# Designing a minibinder for a weevil VWFC domain-containing protein

The target is a VWFC domain-containing protein from Curculionidae, the weevils, and the sequence used may be just one domain of it. Its site combines strands, loops and helices, with exposed hydrophobic side chains lying among charged ones.

Target sequence: MYTTVLMLLNIMPLILTSENCDKYGILLYEDIGCKPVMNATESCPSRYDCNFSRPKSGCTFKGKNYNPGEDIESELTYSACSIGCRCEDFNFIRCAVLDCPEHLGGYPEPDCLPKYELGKCCATEQICNATAEAKTCQVDGETYSIGAKFYPKNTCFSCICHANFTGEYDEETCMRQNCVAEIYSNEQINQKCAPAYFNFHSDEVLCCPNEFLCPEPTDDIKVVNFQADANATFQCQYGAGELKVGEGFHRRINKYGKDRNLLCECIMPPLVTCREV

Starting minibinder, 66 residues: MFLDPEYVKRERGDDGTLYFYLLDNSIKLEDIVPELFDIVDDDDDDPEIIVYPSPDNPAPYVIRFR

Here is the predicted structure of the unmutated complex.
């Protein structure tokens, strides 16, 4: 009995030292250049500090300021198939969008596989005639050839299999998914609309939002989580309004061929987060 | 600023599709985007734009504007 209790005490601290913060939708905050506010006793932020103000001149992208006519660095956007991005003005960023040859047909050649590079959205080469002895990556019970793209379960990583893969999602192998939300959802972000996440996968993480929900007169804001760890001094913004942690509403929308029921809740300020239920 | 013809070959197809061939591996795909912006701004019909990104990779990209 005492030996078992001692073993449980040793295991409990190790179990409690790490939490998967991606289930709270922190990737969007990272993507738009917000700064995390940490509680010393927790592994996840309690909130983010964001500036949602539309700049009077130029653009803000990933926490950096750009003058009108200034180019945005390609390494910040190419992983999301956006290239030659330029600040037009009034927080509007204009990009060319790539459709990759492997998605259009005719590439790679038959019997070949596309080869990807970290930070580039399209295949850069093709691999033909791989041998049975070629190295592979084993991830989540699936096997990937060298150069293949994979998305580890319960993460917001985008990864490329390479010969030196150790099973760790390090910076040589993986990068955080790049939403480029400030390019394609700029107005919704400036207006503090709620990111919404659809259940296309059986994953519990919230990576790049599928939609942004802006306030509607029929929104019925109420307590939706009675066990929420409320912080009375910090609230979510939602359009011109505010919600306390644990407050939210339900919304029904029609997107991508079906009606979707969303639960929206203030979980991690400053934005309300919506999930398909 | 448009690159000289020694770096980029430009063609227009019979259907109005614009073809760009990047002829030198030092030319990045983003280097032609300013020219593409000018084309889209001047053209009431948004042409399809196809880019062959290097002399060593014959597979084309399709470029769109949102």
């Amino acid at each position: 009995m005492y030996t078992t209790v001692l073993m449980l005490l040793n295991i409990m601290p190790l179990i409690l030292t790490s939490e998967n913060c991606d289930k709270y939708g922190i990737l969007l905050y990272e993507d738009i250049g917000c700064k995390p506010v940490m509680n010393a006793t927790e592994s996840c932020p309690s909130r983010y500090d964001c500036n949602f103000s539309r700049p009077k001149s130029g653009c803000t992208f990933k926490g950096k300021n750009y003058n009108p006519g200034e180019d945005i660095e390609s390494e910040l956007t190419y992983s999301a198939c956006s290239i030659g991005c330029r600040c037009e003005d009034f927080n509007f960023i204009r990009c060319a969008v790539l459709d990759c040859p492997e998605h259009l047909g005719g590439y790679p050649e038959p019997d070949c596989l596309p080869k990807y590079e970290l930070g580039k959205c399209c295949a850069t080469e093709q691999i033909c005639n791989a041998t049975a002895e070629a190295k592979t990556c084993q991830v989540d019970g699936e096997t990937y050839s060298i150069g293949a793209k994979f998305y580890p379960k319960n993460t917001c990583f985008s990864c490329i299999c390479h010969a030196n893969f150790t099973g760790e999602y390090d910076e040589e192998t993986c990068m955080r998914q790049n939403c480029v939300a400030e390019i394609y959802s700029n107005e919704q972000i400036n207006q503090k609309c709620a990111p919404a996440y659809f259940n296309f996968h059986s994953d519990e993480v919230l990576c790049c939002p599928n939609e942004f929900l802006c306030p509607e007169p029929t929104d019925d804001i109420k307590v939706v989580n009675f066990q929420a760890d409320a912080n009375a001094t910090f609230q979510c913004q939602y359009g011109a309004g505010e919600l306390k942690v644990g407050e939210g509403f339900h919304r029904r929308i029609n997107k991508y061929g079906k009606d979707r029921n969303l639960l929206c809740e203030c979980i991690m300020p400053p934005l309300v987060t919506c999930r398909e239920v | 600023m448009f690159l000289d013809p020694e770096y980029v070959k430009r063609e227009r197809g019979d259907d109005g599709t614009l073809y760009f061939y990047l002829l030198d591996n030092s030319i990045k795909l983003e280097d032609i985007v300013p020219e593409l912006f000018d084309i889209v701004d001047d053209d009431d019909d948004d042409p399809e734009i196809i880019v062959y990104p290097s002399p060593d990779n014959p597979a084309p990209y399709v470029i769109r504007f949102r």

At the start, binder helix 1 lies against target Ile83, Arg86 and Arg94, while binder strand 4 pairs with the backbone of target Val97 and Asp99. All structures and effects on binding here are computational predictions, not measurements. Each trial mutates the incumbent, the best binder so far, and its mutations carry forward only if the variant takes that place.

## Trial 1: L23K/I63L/R66N

Binder Leu23, in a loop, has no lasting target contact. Ile63 on strand 4 rests on target Ala96 and Leu98, and the binder's terminal Arg66 lies against target Tyr184. What happens when all three change?

Result: The predicted effect is positive, and this becomes the incumbent. Asn66 still touches target Tyr184 and adds hydrogen bonds with Arg94 and the backbone of Ile93 and Cys95. Binder Leu63 keeps the same partners and Lys23 has none, while Glu30 loses a hydrogen bond to target Ser74. The short amide probably helps by extending the strand pairing, though it is not tested alone.

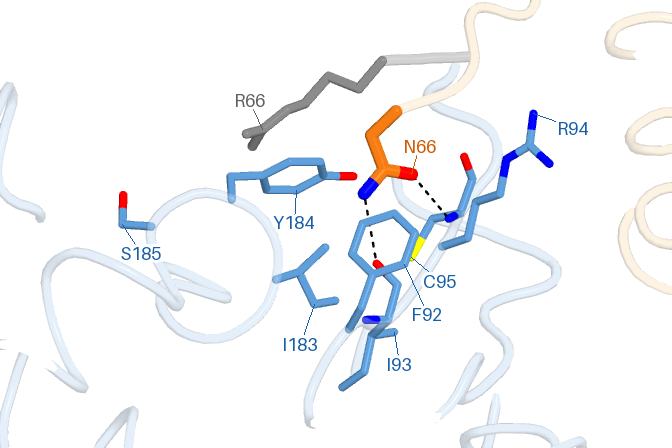
R66N near target Ile93, Arg94, Cys95 and Tyr184, with the old side chain gray, the new one orange and target residues blue. These views use one predicted model apiece and draw its polar contacts as dashes; some don't hold up in repeat predictions, and the text doesn't count them.

## Trial 2: P34W/Y61L

Binder Pro34 in helix 1 grazes target Arg86, and Tyr61 on strand 4 sits against target Leu98, Pro101 and Cys122. How do tryptophan and leucine compare?

Result: The pair is predicted to diminish binding sharply. Trp34 reaches target Gly84, Arg86 and Glu88, but Leu61 loses target Pro101, and binder Asp41 loses its salt bridge to target Arg94. Leucine may cover the patch less well than a ring, and the bulky tryptophan may displace the helix.

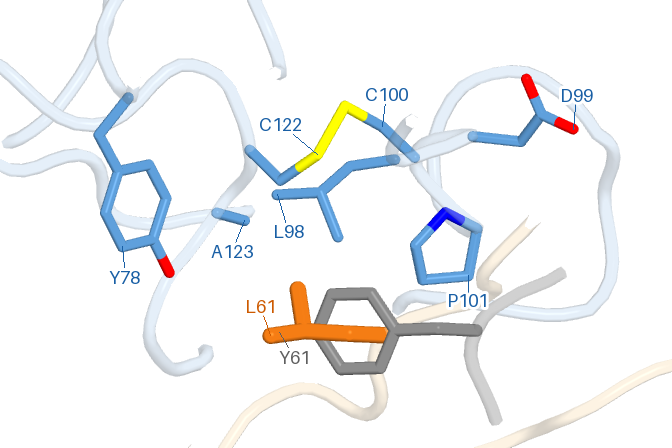
Y61L beside target Leu98, Pro101 and Cys122.

## Trial 3: D41E/Y61M/F65R

Binder Asp41 in helix 1 pairs with target Arg94. On strand 4, Tyr61 covers target Leu98, Pro101 and Cys122, and Phe65 touches target Ala96. What do these longer or more flexible side chains do?

Result: They are predicted to be strongly deleterious. Met61 retains only target Pro101. Glu41 keeps the salt bridge but approaches target Glu88, and Arg65 sits beside target Arg94. Thinner packing and repulsion between like charges are both plausible causes.

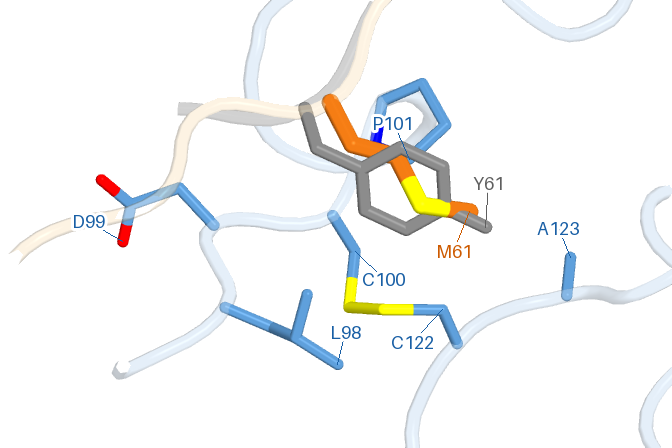
Y61M with target Leu98, Pro101 and Cys122.

## Trial 4: G13A/D43P/L63I

Binder Gly13 in strand 1 and Asp43 in a loop make no stable target contact, while Leu63 lies on target Ala96 and Leu98. Does changing them matter?

Result: The set is predicted to be about neutral, so the incumbent stays. Ile63 has the same partners as leucine, suggesting that either aliphatic side chain suits this hydrophobic spot.

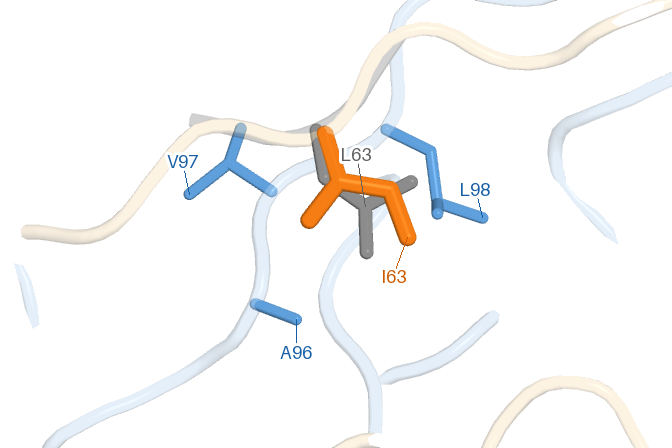
L63I against target Ala96, Val97 and Leu98.

## Trial 5: F2Y/V62R

Binder Phe2 is in a loop off the interface. Val62 on strand 4 forms a backbone hydrogen bond with target Asp99 and touches target Leu104. What follows from tyrosine and arginine here?

Result: The mutations are predicted to boost binding, and both join the incumbent. Arg62 preserves valine's contacts and adds packing and a salt bridge with target Asp99. Since Tyr2 makes no stable contact, the likelier contributor is arginine, which offers a nonpolar stem and a complementary charge.

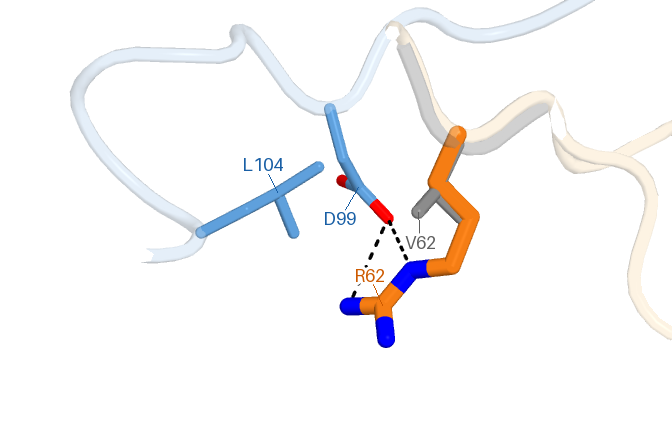
V62R beside target Asp99 and Leu104.

## Trial 6: A59E/N66D

Binder Ala59, in a loop, touches target Pro101 and Tyr107, and Asn66 bonds to the backbone of target Ile93 and Cys95. How do acidic residues fare at these positions?

Result: The predicted effect is negative. Glu59 keeps alanine's partners, while Asp66 trades the hydrogen bond network for a salt bridge with target Arg94. Unlike an amide, a carboxylate cannot donate hydrogen bonds to backbone carbonyls, which may explain the loss.

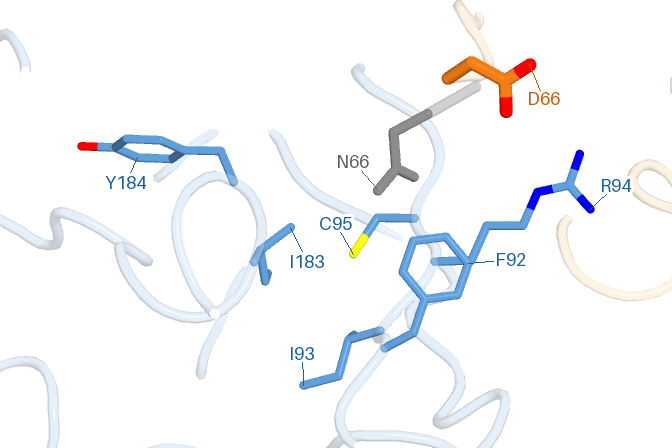
N66D near target Ile93, Arg94 and Cys95.

## Trial 7: F37Q/A59W/F65Y

Binder Phe37 in helix 1 lies across target Arg86, Arg94 and Cys95. Binder Ala59 meets target Pro101 and Tyr107, and Phe65 meets target Ala96. What comes of redistributing the aromatic rings?

Result: This is predicted to diminish binding. Gln37 hydrogen-bonds to target Glu88 but leaves Arg86 and Cys95. Trp59 adds target Gly106 and Glu109, and Tyr65 stays on target Ala96. The lost phenylalanine packing may outweigh those additions.

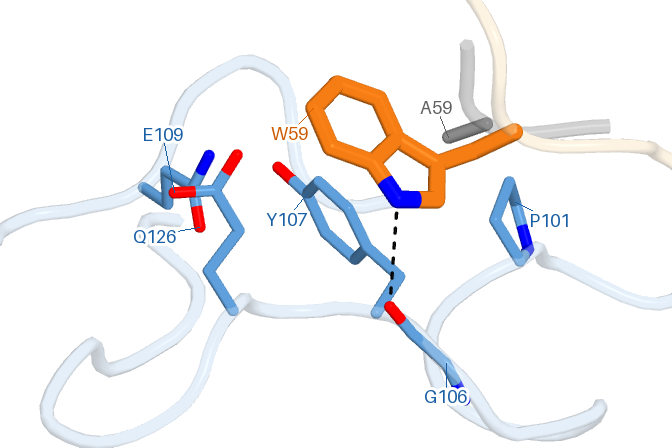
A59W among target Pro101, Gly106, Tyr107 and Glu109.

## Trial 8: D41G/A59M/R62A

Binder Asp41 and Arg62 form salt bridges with target Arg94 and Asp99, respectively, and Ala59 touches target Pro101 and Tyr107. What if the charged residues shrink and the alanine grows?

Result: The predicted effect is strongly negative. Both salt bridges disappear, although Ala62 keeps its backbone bond and Met59 keeps alanine's partners. Lost charge pairing is a likely cause, and glycine may also loosen the helix.

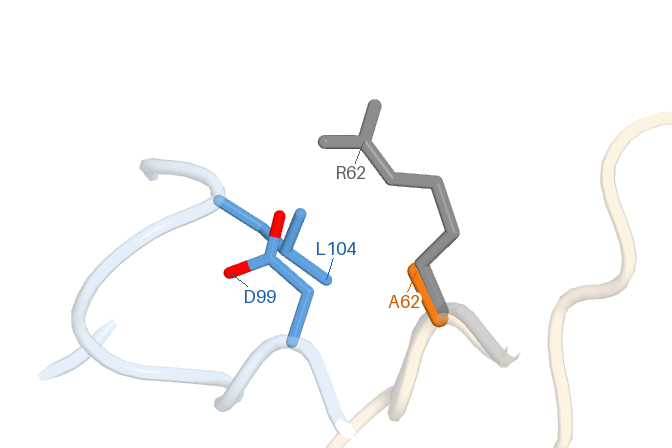
R62A with target Asp99 and Leu104.

## Trial 9: D41E/A59G

Binder Asp41 pairs with target Arg94, and the methyl group of Ala59 sits by target Pro101 and Tyr107. What does one carbon more at the first and one fewer at the second do?

Result: The combination is predicted to be deleterious. Gly59 hardly reaches its partners. Glu41 holds the salt bridge, but binder Phe37 comes off target Arg86. Small packing losses in both regions may add up.

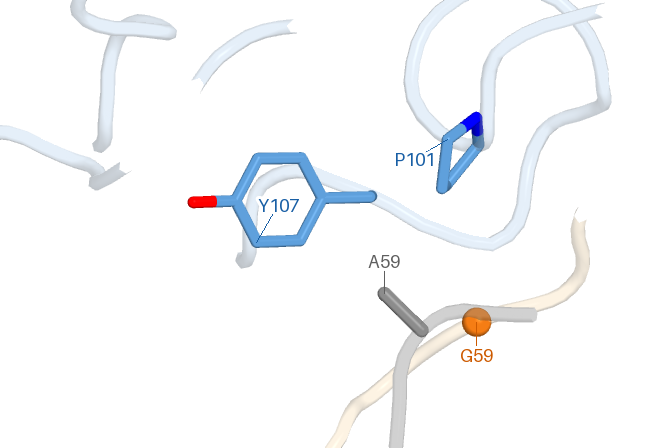
A59G beside target Pro101 and Tyr107.

## Trial 10: L29Q/E30N/P34E

In binder helix 1, Leu29 and Glu30 rest on target Ile83, and Pro34 brushes target Arg86. How does a more polar helix face perform?

Result: It is predicted to diminish binding greatly. Gln29 stays on target Ile83, Asn30 hydrogen-bonds to target Ser74 and Gly84, and Glu34 pairs with target Arg86. Farther away, binder Ala59 loses target Pro101 and Tyr61 loses target Cys122. The new polar contacts may shift the binder or fail to repay the cost of shedding water.

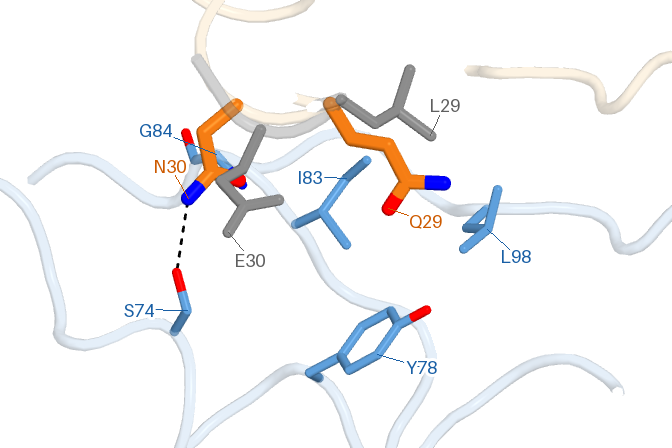
E30N and L29Q near target Ser74, Ile83 and Gly84.

## Trial 11: R62L/F65L

Binder Arg62 engages target Asp99 and Leu104, while Phe65 lies on target Ala96. What happens with leucine at both?

Result: The predicted effect is negative. Both leucines keep the old packing partners, but position 62 loses its salt bridge and binder Arg64 no longer packs against target Val97. Hydrophobic contact seems an incomplete substitute for charge, though the smaller residue at 65 may contribute.

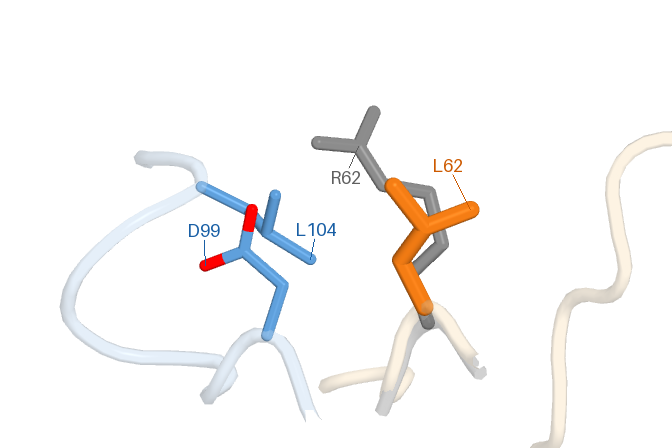
R62L against target Asp99 and Leu104.

## Trial 12: P34I/R62Q

Binder Pro34 has only a glancing contact with target Arg86, and Arg62 pairs with target Asp99. How do isoleucine and glutamine fare?

Result: Together they are predicted to be highly deleterious. Ile34 settles against target Arg86, but Gln62 lacks the salt bridge, and binder Leu63 loses target Ala96. The missing charge and a disturbed strand could both be responsible.

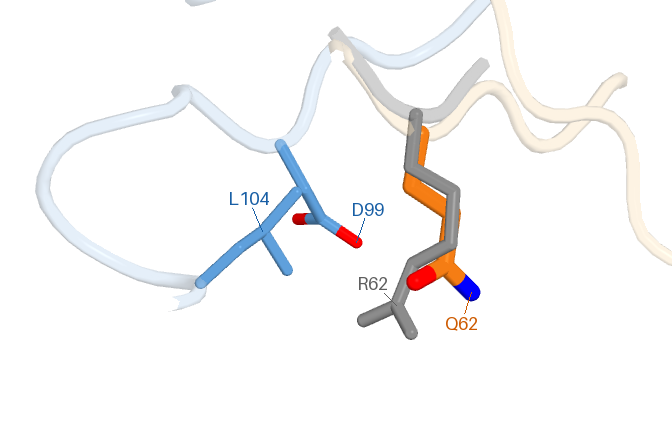
R62Q near target Asp99 and Leu104.

## Trial 13: Y7K/L22F

Neither binder Tyr7, in a loop, nor Leu22, in strand 2, has a lasting target contact. What is the effect of mutating them?

Result: The pair is predicted to be beneficial and gives a new incumbent. Lys7 and Phe22 also stay off the target, so contacts do not explain the gain. An effect on the binder's own fold is possible.

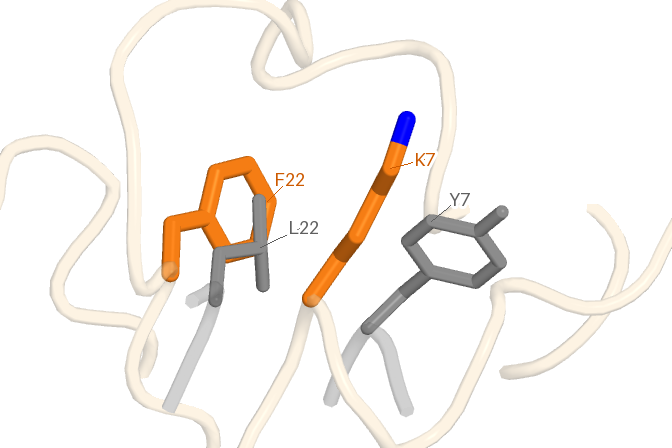
Y7K and L22F, with no target residue close enough to draw.

## Trial 14: L29Y/D41E/R62Y

Binder Leu29 now touches target Ile83 and Leu98, while binder Asp41 and Arg62 pair with target Arg94 and Asp99. What do two tyrosines and a longer acid bring?

Result: A large negative effect is predicted. Tyr29 hydrogen-bonds to target Tyr78 but leaves Leu98. Glu41 retains its salt bridge, whereas Tyr62 cannot form one. Binder Phe37 and Leu63 also lose packing, so a poorer fit may compound the lost charge.

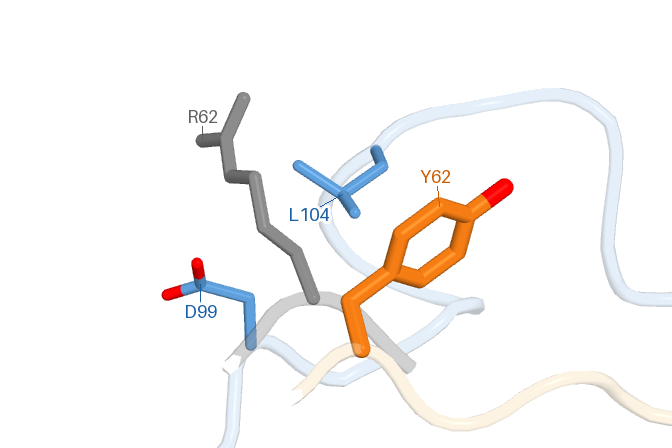
R62Y beside target Asp99 and Leu104.

## Trial 15: N57S/R62H/F65Y

Binder Asn57, in a loop, touches and hydrogen-bonds to target Tyr107. Arg62 pairs with target Asp99, and Phe65 rests on target Ala96. How do these chemically related replacements compare?

Result: They are predicted to diminish binding markedly. Ser57 loses hold of the target, His62 makes no salt bridge, and Tyr65 only skims the surface. Any of these losses could contribute.

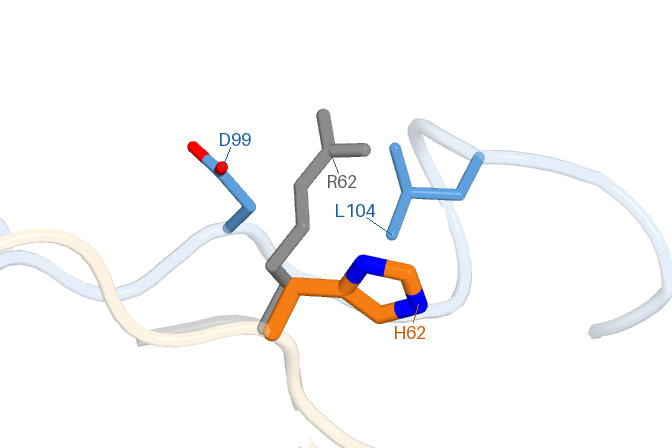
R62H with target Asp99 and Leu104.

## Trial 16: D42S/N57D

Binder Asp42 in helix 1 has no stable target contact, while Asn57 bonds to target Tyr107. What if the negative charge moves from one position to the other?

Result: The predicted effect is roughly neutral, and the incumbent stands. Ser42 stays off the target, and Asp57 keeps target Tyr107 while adding a hydrogen bond to target Gln126. That bond may be worth little in competition with water.

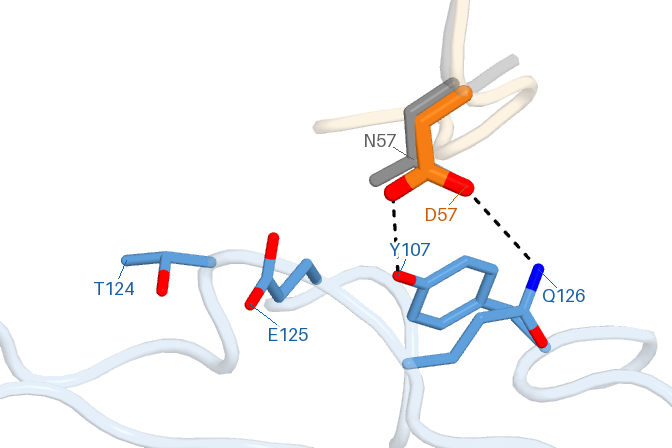
N57D near target Tyr107 and Gln126.

## Trial 17: P60I/Y61L

Binder Pro60, in a loop, lightly brushes the target around Pro101 and Leu104. Tyr61 lies on target Pro101 and Cys122 and now hydrogen-bonds to the backbone of target Ala123. What do branched aliphatic residues do here?

Result: They are predicted to be strongly deleterious. Ile60 meets target Leu104, and Leu61 touches target Leu98 and Pro101 but loses Cys122 and Ala123. As with the earlier replacements, tyrosine's reach appears hard to match, although removing proline may also loosen the loop.

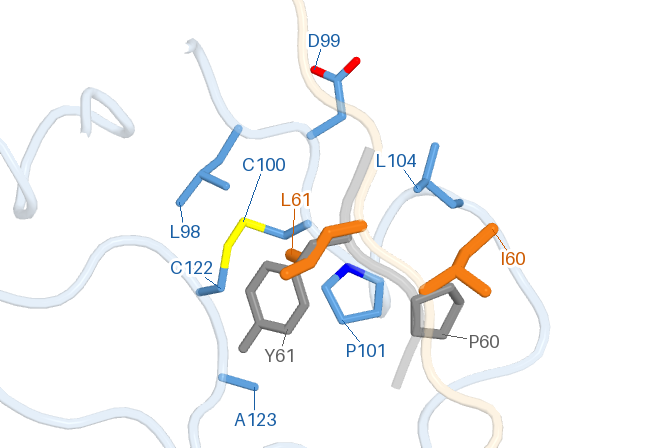
Y61L and P60I among target Leu98, Pro101, Leu104, Cys122 and Ala123.

## The final design

The best design is the incumbent from trial 13, carrying F2Y/Y7K/L22F/L23K/V62R/I63L/R66N. It is predicted to bind far better than the start, and its interface is modelled with confidence.

Final sequence: MYLDPEKVKRERGDDGTLYFYFKDNSIKLEDIVPELFDIVDDDDDDPEIIVYPSPDNPAPYRLRFN

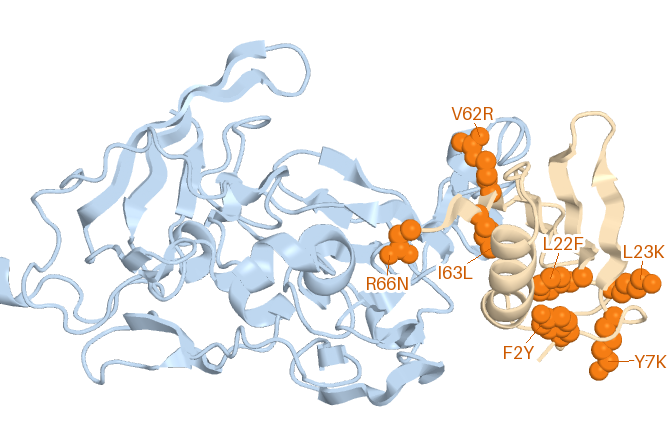
The final complex, with the target pale blue, the binder pale orange and side chains that differ from the start as orange spheres.

## What this target wants from a binder

Every trial combines mutations, so preferences at single positions are inferences. The predictions favor a binder strand paired with the backbone of target Val97 and Asp99. Along it, they favor tyrosine at 61 over target Pro101 and Cys122, arginine at 62 joining Arg64 at target Asp99, and leucine or isoleucine at 63 on target Ala96 and Leu98. Binder Phe65 continues the packing, and Asn66 offers an amide to the target backbone.

On helix 1, the favored design keeps hydrophobic Leu29 and Val33 against target Ile83, Phe37 across target Arg86 and Arg94, and Asp41 paired with target Arg94. Near target Tyr107, it keeps alanine at 59 and accepts asparagine or aspartate at 57.

The predictions argue against removing the charge at 62, replacing the ring at 61, putting an acid at 66 or bringing like charges together. They also disfavor trading established packing for extra polar contacts, and every variant that replaces binder Pro34 is predicted to bind much worse.